# Shaping a nanobody against a bacterial carrier domain

The target is a carrier domain-containing protein from Eubacteriales, and the sequence used here may be just one domain of it.

Target sequence: MKEITKEEILEIVNSVQGVEVTINQCDDNLLELGLDSIKFIQIIVSLEETFECEIPDEKLLLTEMNSISKMLEVIQLAVSESNKSTFESSDI

Starting nanobody (VHH) sequence: QVQLQESGGGLVQAGGSLRLSCAVSGSASRARIKDWYRQAPGKQRELVASLIGKILTIYADSVKGRFTITRDNAKNTVYLQMNSLKPEDTAVYYCHAGDLKGLFKPGADSYWGQGTQVTVSS

A model of the two together, with the target as the first chain:
């Protein structure tokens, strides 16, 4: 599995109409940059599909995922939990 | 087998209230979107309210402040509380459950209830 980067998260966020964020704004509050609830859902769907993970329902909050950096953190954990489950089931 | 079953529809005077229930079972319980649609005679089916995951809600502008979607995890049931009802709210109300991926892939797995009639008299 490839490493997840801020640039990948940024590209997904910027694919949503009406949201425009630069790499220097990765800690900035996305609500102040055009994010609303509908756009948030669109981003969540794209993130889960792109990284083949499921974001926990308790993290589906604008207070928990309102910056690129927070989104990256949540996705890294969601992918890590998926990999740990697969590792325990099917490896070595 | 029926995986979504609506109840609670009926006739109500304008200004009144109703609560619709949707019992969710089987594969529909795993759907991450549960929502309500409505269709008046001769009109297209329209979204009323969506519940995404456990807590994220979206409402049609025409019902904001009057309708509330909630869930009871213990009963596997989704509710639509409808207050301050108007004659234009008259429609068949459908419970629907769908996958988040359905927003990008038309025809993704989804489930529909049979509908329940709501009639608001003036």
């Amino acid at each position: 599995m490839k490493e997840i980067t801020k640039e990948e998260i940024l590209e997904i966020v910027n694919s949503v109409q009406g949201v425009e964020v630069t790499i220097n704004q990765c800690d900035d509050n996305l609500l102040e940059l055009g994010l609303d609830s509908i756009k948030f859902i669109q981003i969540i769907v794209s993130l889960e599909e792109t990284f083949e993970c499921e974001i926990p329902d308790e993290k589906l909050l604008l207070t928990e995922m309102n910056s690129i950096s927070k989104m990256l953190e949540v996705i890294q954990l969601a992918v890590s939990e998926s990999n740990k489950s697969t590792f325990e089931s099917s490896d070595i | 087998q029926v995986q979504l079953q609506e109840s609670g529809g009926g006739l109500v005077q304008a200004g009144g209230s109703l609560r619709l229930s949707c019992a969710v079972s089987g594969s529909a319980s795993r759907a991450r979107i549960k929502d309500w649609y409505r269709q008046a005679p001769g009109k297209q089916r329209e979204l009323v309210a969506s519940l995404i995951g456990k807590i994220l809600t979206i409402y049609a502008d025409s019902v904001k402040g009057r309708f509330t979607i909630t869930r009871d995890n213990a009963k596997n049931t989704v509710y639509l509380q409808m207050n301050s009802l108007k004659p234009e709210d008259t429609a068949v109300y459908y419970c629907h459950a769908g996958d988040l991926k359905g927003l990008f892939k038309p025809g993704a797995d989804s489930y529909w209830g049979q509908g329940t009639q709501v009639t608001v008299s003036s």

The site is a largely helical surface. Target residues Ile38, Phe40, Ile41, Ile44 and Val45 form a hydrophobic patch, with Leu60, Leu61 and Leu62 nearby and the acidic Glu48, Glu54 and Asp57 alongside. Numbering runs sequentially along each chain and follows no antibody scheme.

Every structure and binding effect here is computed, and none is measured. Each variant is compared with its parent, the best design so far, and all changes are in the nanobody's three binding loops, CDR1 to CDR3. The first parent is the starting nanobody, which has no reliable modelled position on the target.

## 1. What happens with Lys54 to Glu and Leu103 to Phe?

With Lys54 to Glu in CDR2 and Leu103 to Phe in CDR3, predicted binding is essentially unchanged. The new phenyl ring rests on target Ile38 and Ile41, a natural hydrophobic match, while the glutamate grazes the like-charged target Asp57. A gain and a penalty may cancel, though this pair cannot show that. Neither change is kept.

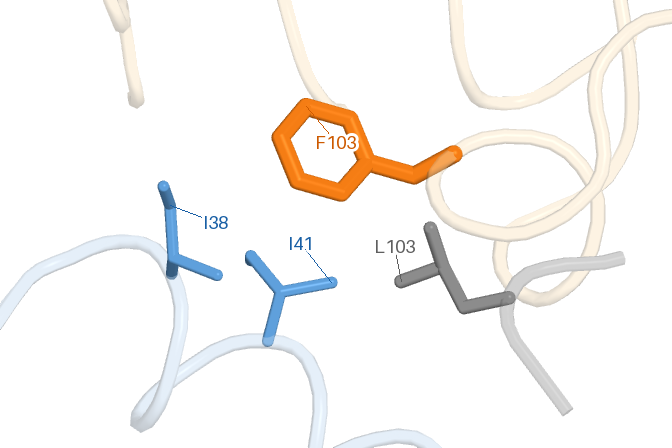
Leu103 to Phe near target Ile38 and Ile41, with the parent overlaid on the variant's pose, the old side chain gray, the new one orange and target residues blue. Only one of the repeated predictions is pictured each time, with dashes for its possible hydrogen bonds; the text goes by what most predictions agree on, which may be fewer bonds.

## 2. How do Arg32 to Phe, Ile52 to Met, Leu56 to Gln and Leu100 to Phe fare?

These four changes, spread over all three loops, reduce predicted binding. They remove a positive charge from CDR1 and add two aromatic rings. Neither parent nor variant docks convincingly, so no contacts explain the drop.

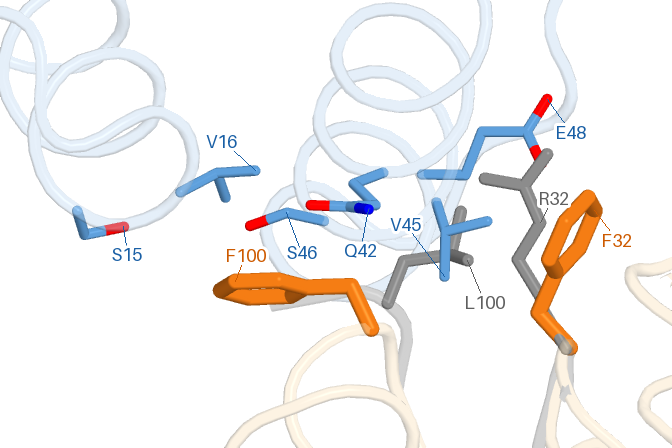
Arg32 to Phe and Leu100 to Phe, with the parent overlaid and target Gln42, Val45 and Glu48 among the residues drawn.

## 3. What about Leu56 to Val and Ile58 to Phe?

Predicted binding is reduced by this CDR2 pair. One hydrophobic side chain shrinks and the other grows, but the nanobody still finds no dependable position, and the cause stays unclear.

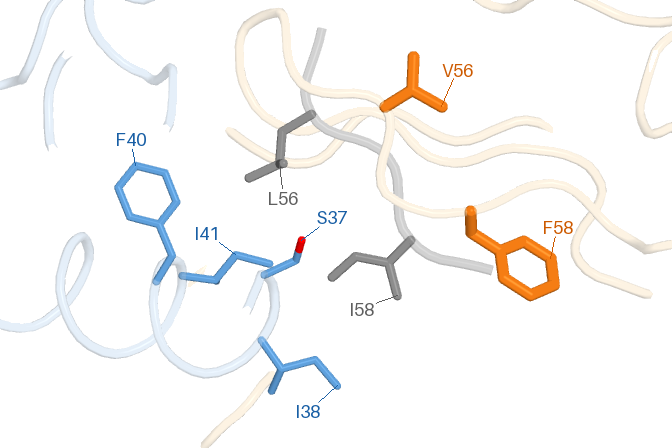
Leu56 to Val and Ile58 to Phe beside target Ser37, Ile38, Phe40 and Ile41.

## 4. What comes of Gly53 to Lys, Leu56 to Met, Ile58 to Met and Leu100 to Tyr?

Together they reduce predicted binding. CDR2 gains three long, flexible side chains and CDR3 an aromatic one. A lysine might seem suited to an acidic target, but the placement is too uncertain to show any pairing.

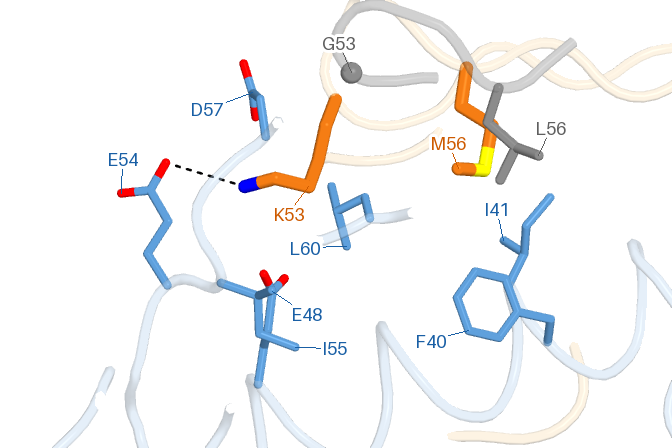
Gly53 to Lys and Leu56 to Met, shown with target residues including Phe40, Ile41, Glu48 and Asp57.

## 5. What do Arg32 to Lys, Gly53 to Asp, Phe104 to Thr and Lys105 to Asn do?

The result is reduced predicted binding, again without a trustworthy complex. The nanobody loses an aromatic ring and becomes more negative, which could be a poor match for a hydrophobic patch edged with acids.

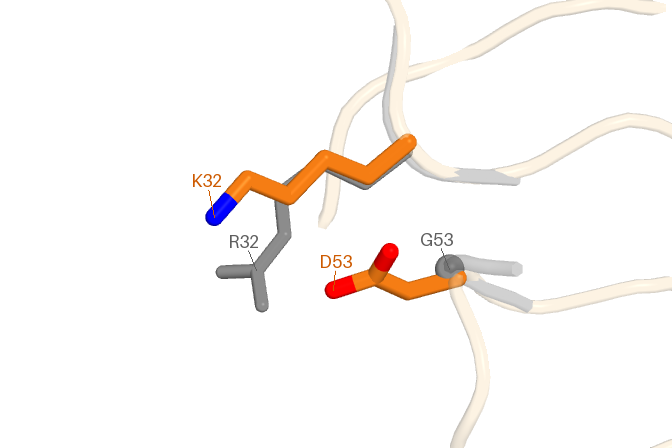
Arg32 to Lys and Gly53 to Asp, with the parent overlaid and no target residue near enough to draw.

## 6. Where do Gly53 to Phe and Leu100 to Ser lead?

They lead to reduced predicted binding. CDR2 trades a flexible glycine for a bulky ring, and CDR3 gives up a hydrophobic side chain. The docking remains unsettled, so neither effect can be traced.

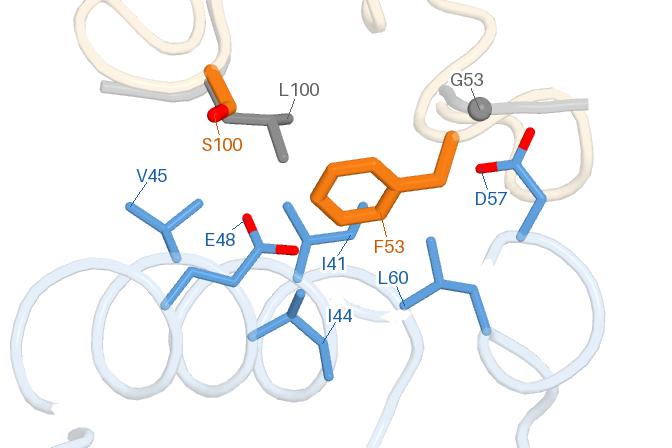
Gly53 to Phe and Leu100 to Ser, with target Ile41, Val45, Glu48 and Leu60 among the residues shown.

## 7. What is the effect of Gly53 to Pro and Leu56 to Pro?

With two prolines in CDR2, predicted binding is reduced. Proline restricts the backbone and lacks an amide hydrogen, so the loop may be distorted, though there is no reliable interface to check. The starting nanobody remains the parent.

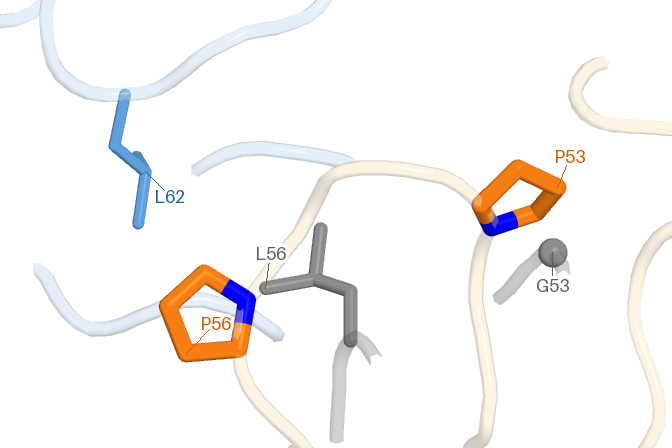
Leu56 to Pro and Gly53 to Pro, with the parent overlaid and target Leu62 drawn.

## 8. What happens with Ile52 to Val, Ile55 to Ala, Leu56 to Gln and Leu100 to Ile?

Predicted binding is greatly improved, and a defined interface appears where the parent has none. In CDR2, the nanobody's Val52 sits against target Ile41, and its Ala55 just reaches target Leu61. Its Gln56 lies along target Phe40 and Leu61 while hydrogen bonding to Ser37 and the backbone of Leu62. In CDR3, Ile100 meets target Val45.

Glutamine seems to suit this spot because it can pack with its stem and bond with its tip. Yet variant 2 also carries it, so it is not sufficient in every setting, and the credit belongs to the set. All four changes enter the new parent.

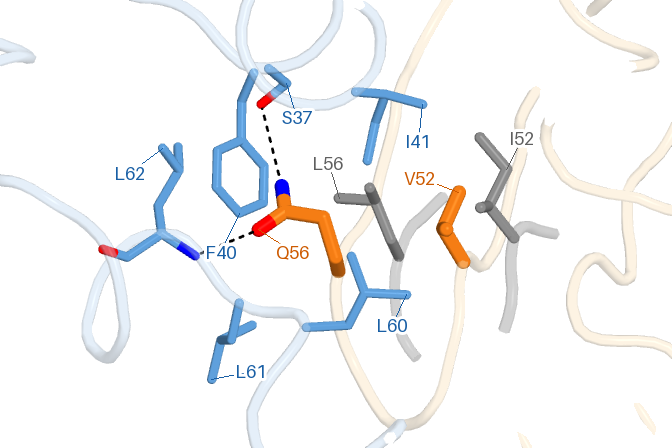
Leu56 to Gln and Ile52 to Val among target Ser37, Phe40, Ile41, Leu60, Leu61 and Leu62.

## 9. How about Leu103 to Phe and Phe104 to Leu?

Swapping these CDR3 neighbours improves predicted binding. In the parent, Leu103 only skims target Ile41, while Phe104 covers target Ile38, Ile41, Gln42 and Val45. Afterwards, Phe103 presses on Ile38 and Ile41, and Leu104 merely brushes Ile38.

Elsewhere, the nanobody's Gln56 loses its hydrogen bond to target Ser37, and its Ile100 leaves target Val45. The ring may sit better at position 103, but the contacts alone do not explain the gain. This variant becomes the parent.

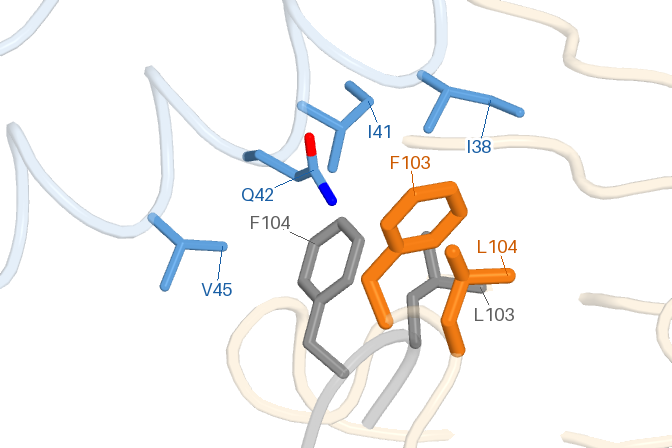
Phe104 to Leu and Leu103 to Phe beside target Ile38, Ile41, Gln42 and Val45.

## 10. What do Arg32 to His and Val52 to Phe do?

Predicted binding is sharply reduced, and the defined interface disappears. The parent's Arg32 forms salt bridges with target Glu48, Glu54 and Asp57 and a hydrogen bond to the backbone of target Ile55. Histidine is shorter and mostly neutral, so it is unlikely to replace them. Val52 nestles against target Ile41 and Leu60, where a ring may not fit. Either change could be responsible, and neither is kept.

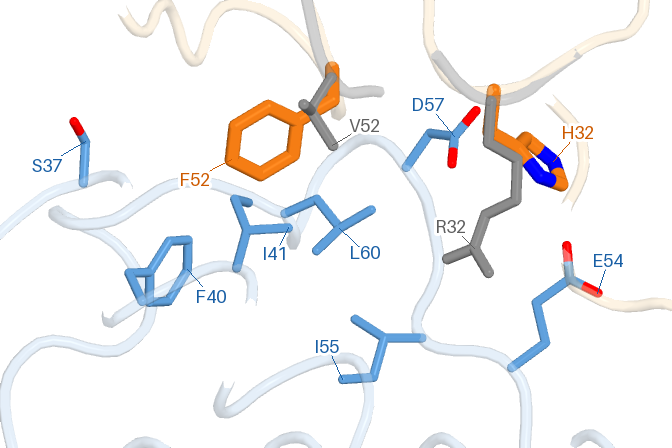
Arg32 to His and Val52 to Phe, overlaid on the parent's pose with target residues including Ile41, Glu54, Asp57 and Leu60.

## 11. What comes of Arg32 to Tyr, Gln56 to Asp, Ile58 to Thr and Phe103 to Arg?

This combination greatly reduces predicted binding and leaves no credible complex. Tyrosine cannot make Arg32's salt bridges. Aspartate puts a charge where Gln56 lies against target Phe40 and Leu61. Threonine and arginine bring polarity where the nanobody's Ile58 and Phe103 cover target Ile38 and Ile41. Each is a plausible mismatch, but their shares cannot be separated.

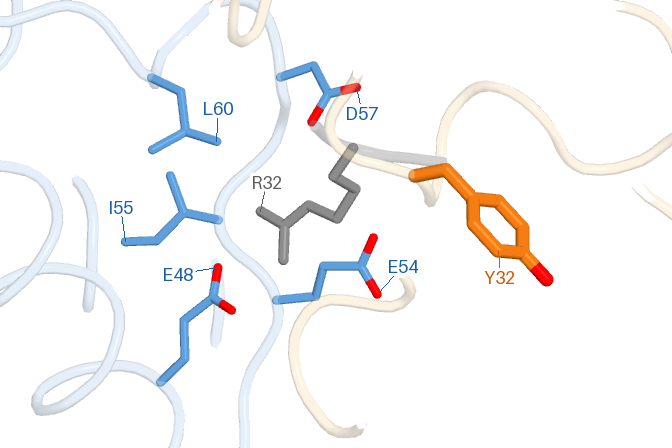
Arg32 to Tyr, overlaid on the parent's pose near target Glu48, Glu54, Ile55 and Asp57.

## 12. How do Ile58 to Ala and Phe103 to Leu fare?

Predicted binding is much reduced. The parent's Ile58 touches target Ser37, Ile38 and Ile41, and its Phe103 shares those two isoleucines. Shrinking both side chains probably leaves too little cover for the patch, and the variant no longer holds a clear position.

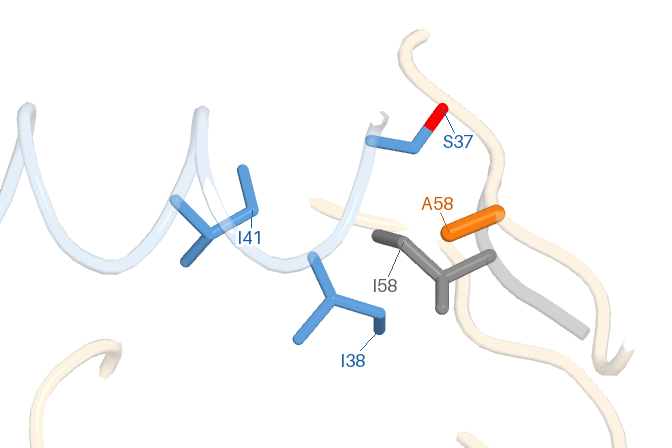
Ile58 to Ala beside target Ser37, Ile38 and Ile41.

## 13. What about Val52 to Ser, Lys54 to Arg, Gln56 to Thr and Ile100 to Glu?

The four bring a large reduction in predicted binding, with no settled docking. The parent's Val52 and Ile100 both lean on target Ile41, an unlikely partner for serine or glutamate. Threonine may be too short to follow Gln56 to the backbone of target Leu62. Arginine preserves the charge of Lys54 beside target Asp57, but its own effect is hidden among the others.

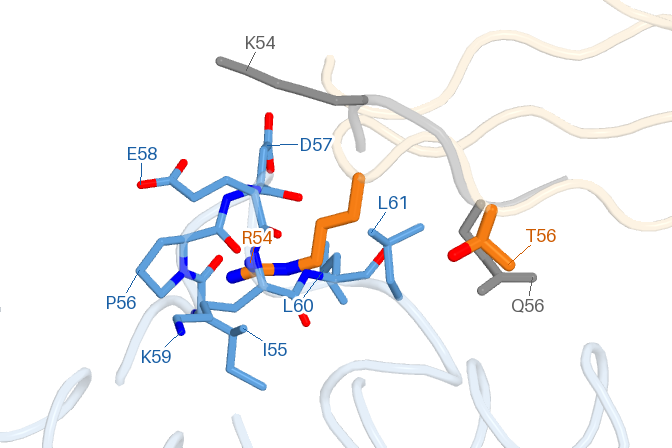
Lys54 to Arg and Gln56 to Thr, overlaid on the parent's pose along target Ile55 through Leu61.

## 14. What is the effect of Thr57 to Asn and Phe103 to Leu?

Predicted binding is strongly reduced, and the placement becomes unreliable. The parent's Thr57 has only a glancing contact with target Ser37, whereas its Phe103 lies on target Ile38 and Ile41. Variant 12 also loses this ring and fares similarly, which points to Phe103, although neither variant tests it alone. The parent is still variant 9.

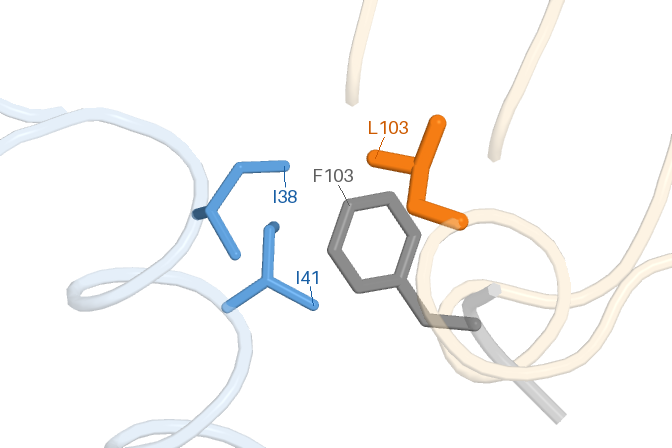
Phe103 to Leu beside target Ile38 and Ile41.

## 15. Where do Ala31 to Ile and Ile58 to Val lead?

Predicted binding is improved. Position 31 in CDR1 has no lasting contact with the target before or after. Val58 keeps its hold on target Ser37 and Ile38 but gives up the isoleucine's contact with Ile41.

Other nanobody residues adjust: Arg30 takes over the salt bridge to target Glu54 from Arg32, and Ile100 regains target Val45. The loops may be settling into a better fit, though which change drives this is unknown. Both pass into the new parent.

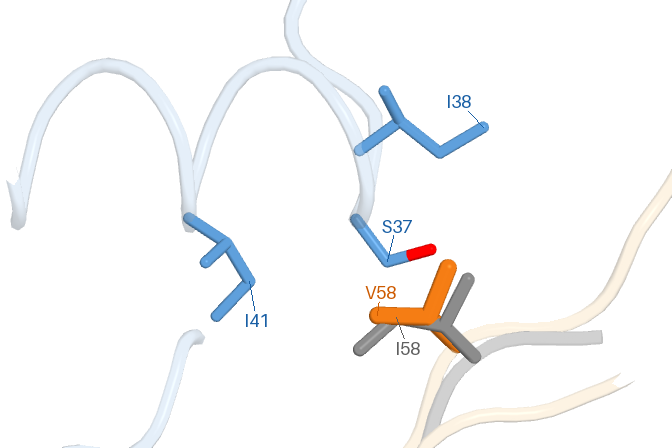
Ile58 to Val beside target Ser37, Ile38 and Ile41.

## 16. What happens with Lys54 to Ser and Ala108 to Pro?

This pair leaves predicted binding about the same. The parent's Lys54 rests against target Asp57, and serine instead hydrogen bonds to that residue's backbone. Position 108 in CDR3 makes no consistent contact in either form. A positive charge at nanobody position 54 therefore looks dispensable. The parent stays as it is.

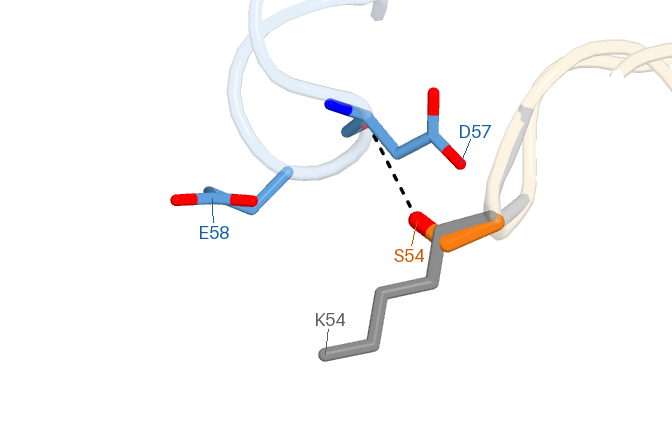
Lys54 to Ser near target Asp57 and Glu58.

## 17. What do Gly53 to Pro and Tyr59 to Phe do?

These CDR2 changes greatly reduce predicted binding, and the model can no longer place the nanobody with confidence. The parent's Gly53 only grazes target Asp57, and its Tyr59 only grazes target Ser37, so lost contacts explain little. Every variant replacing Gly53 does worse than its parent, suggesting that the loop needs glycine's small size or flexibility. However, each carries other changes too, here the loss of tyrosine's hydroxyl.

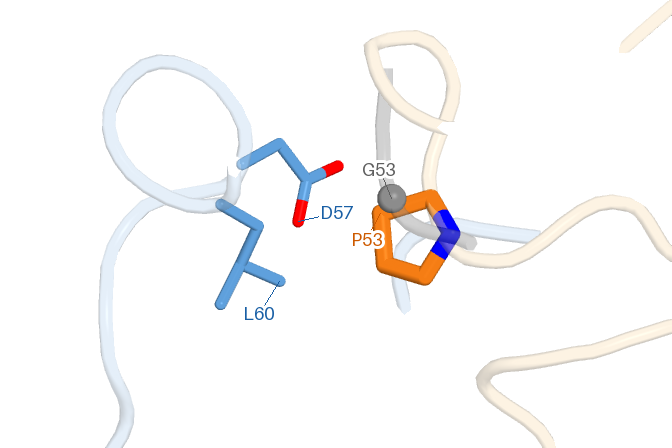
Gly53 to Pro near target Asp57 and Leu60.

## What this target wants from a binder

The best design is variant 15, which also carries the changes from variants 8 and 9. Its modelled interface is confident, and its predicted binding is greatly improved over the start.

Final nanobody sequence: QVQLQESGGGLVQAGGSLRLSCAVSGSASRIRIKDWYRQAPGKQRELVASLVGKAQTVYADSVKGRFTITRDNAKNTVYLQMNSLKPEDTAVYYCHAGDIKGFLKPGADSYWGQGTQVTVSS

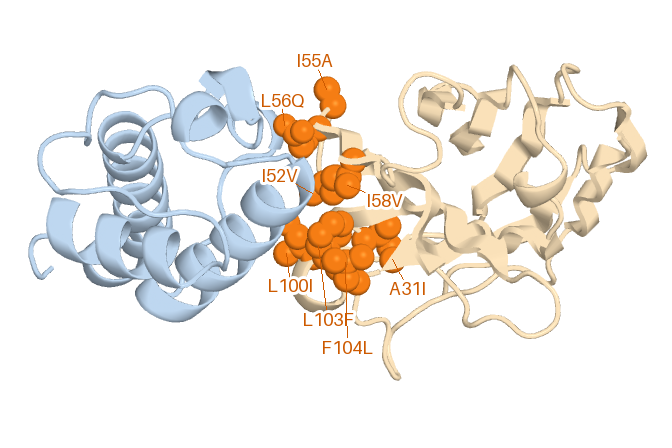
The whole final complex, with the target pale blue, the nanobody pale orange and side chains that differ from the start as orange spheres.

The predictions favor a hydrophobic centre built around target Ile38 and Ile41. The nanobody supplies compact branched side chains: Val52 on target Ile41 and Leu60, Val58 on Ser37 and Ile38, and Ile100 on Ile41 and Val45. Its aromatic Phe103 spans target Ile38, Ile41 and Gln42.

Around that centre, they favor long polar side chains. The nanobody's Gln56 lies on target Phe40 and Leu61 and bonds to the backbone of Leu62. Its Arg30 and Arg32 pair with target Glu54 and Glu48 respectively, and Arg32 also bonds to the backbone of target Ile55. Nanobody position 54 appears more tolerant, accepting lysine or serine.

Most of these preferences are inferred from grouped changes. With that caution, the predictions argue against replacing the nanobody's Arg32 or Gly53, putting a ring at 52, shortening Gln56, cutting 58 down to alanine or losing the ring at 103. They also disfavor polar or charged side chains at 52, 58, 100 and 103, which face the target's hydrophobic patch.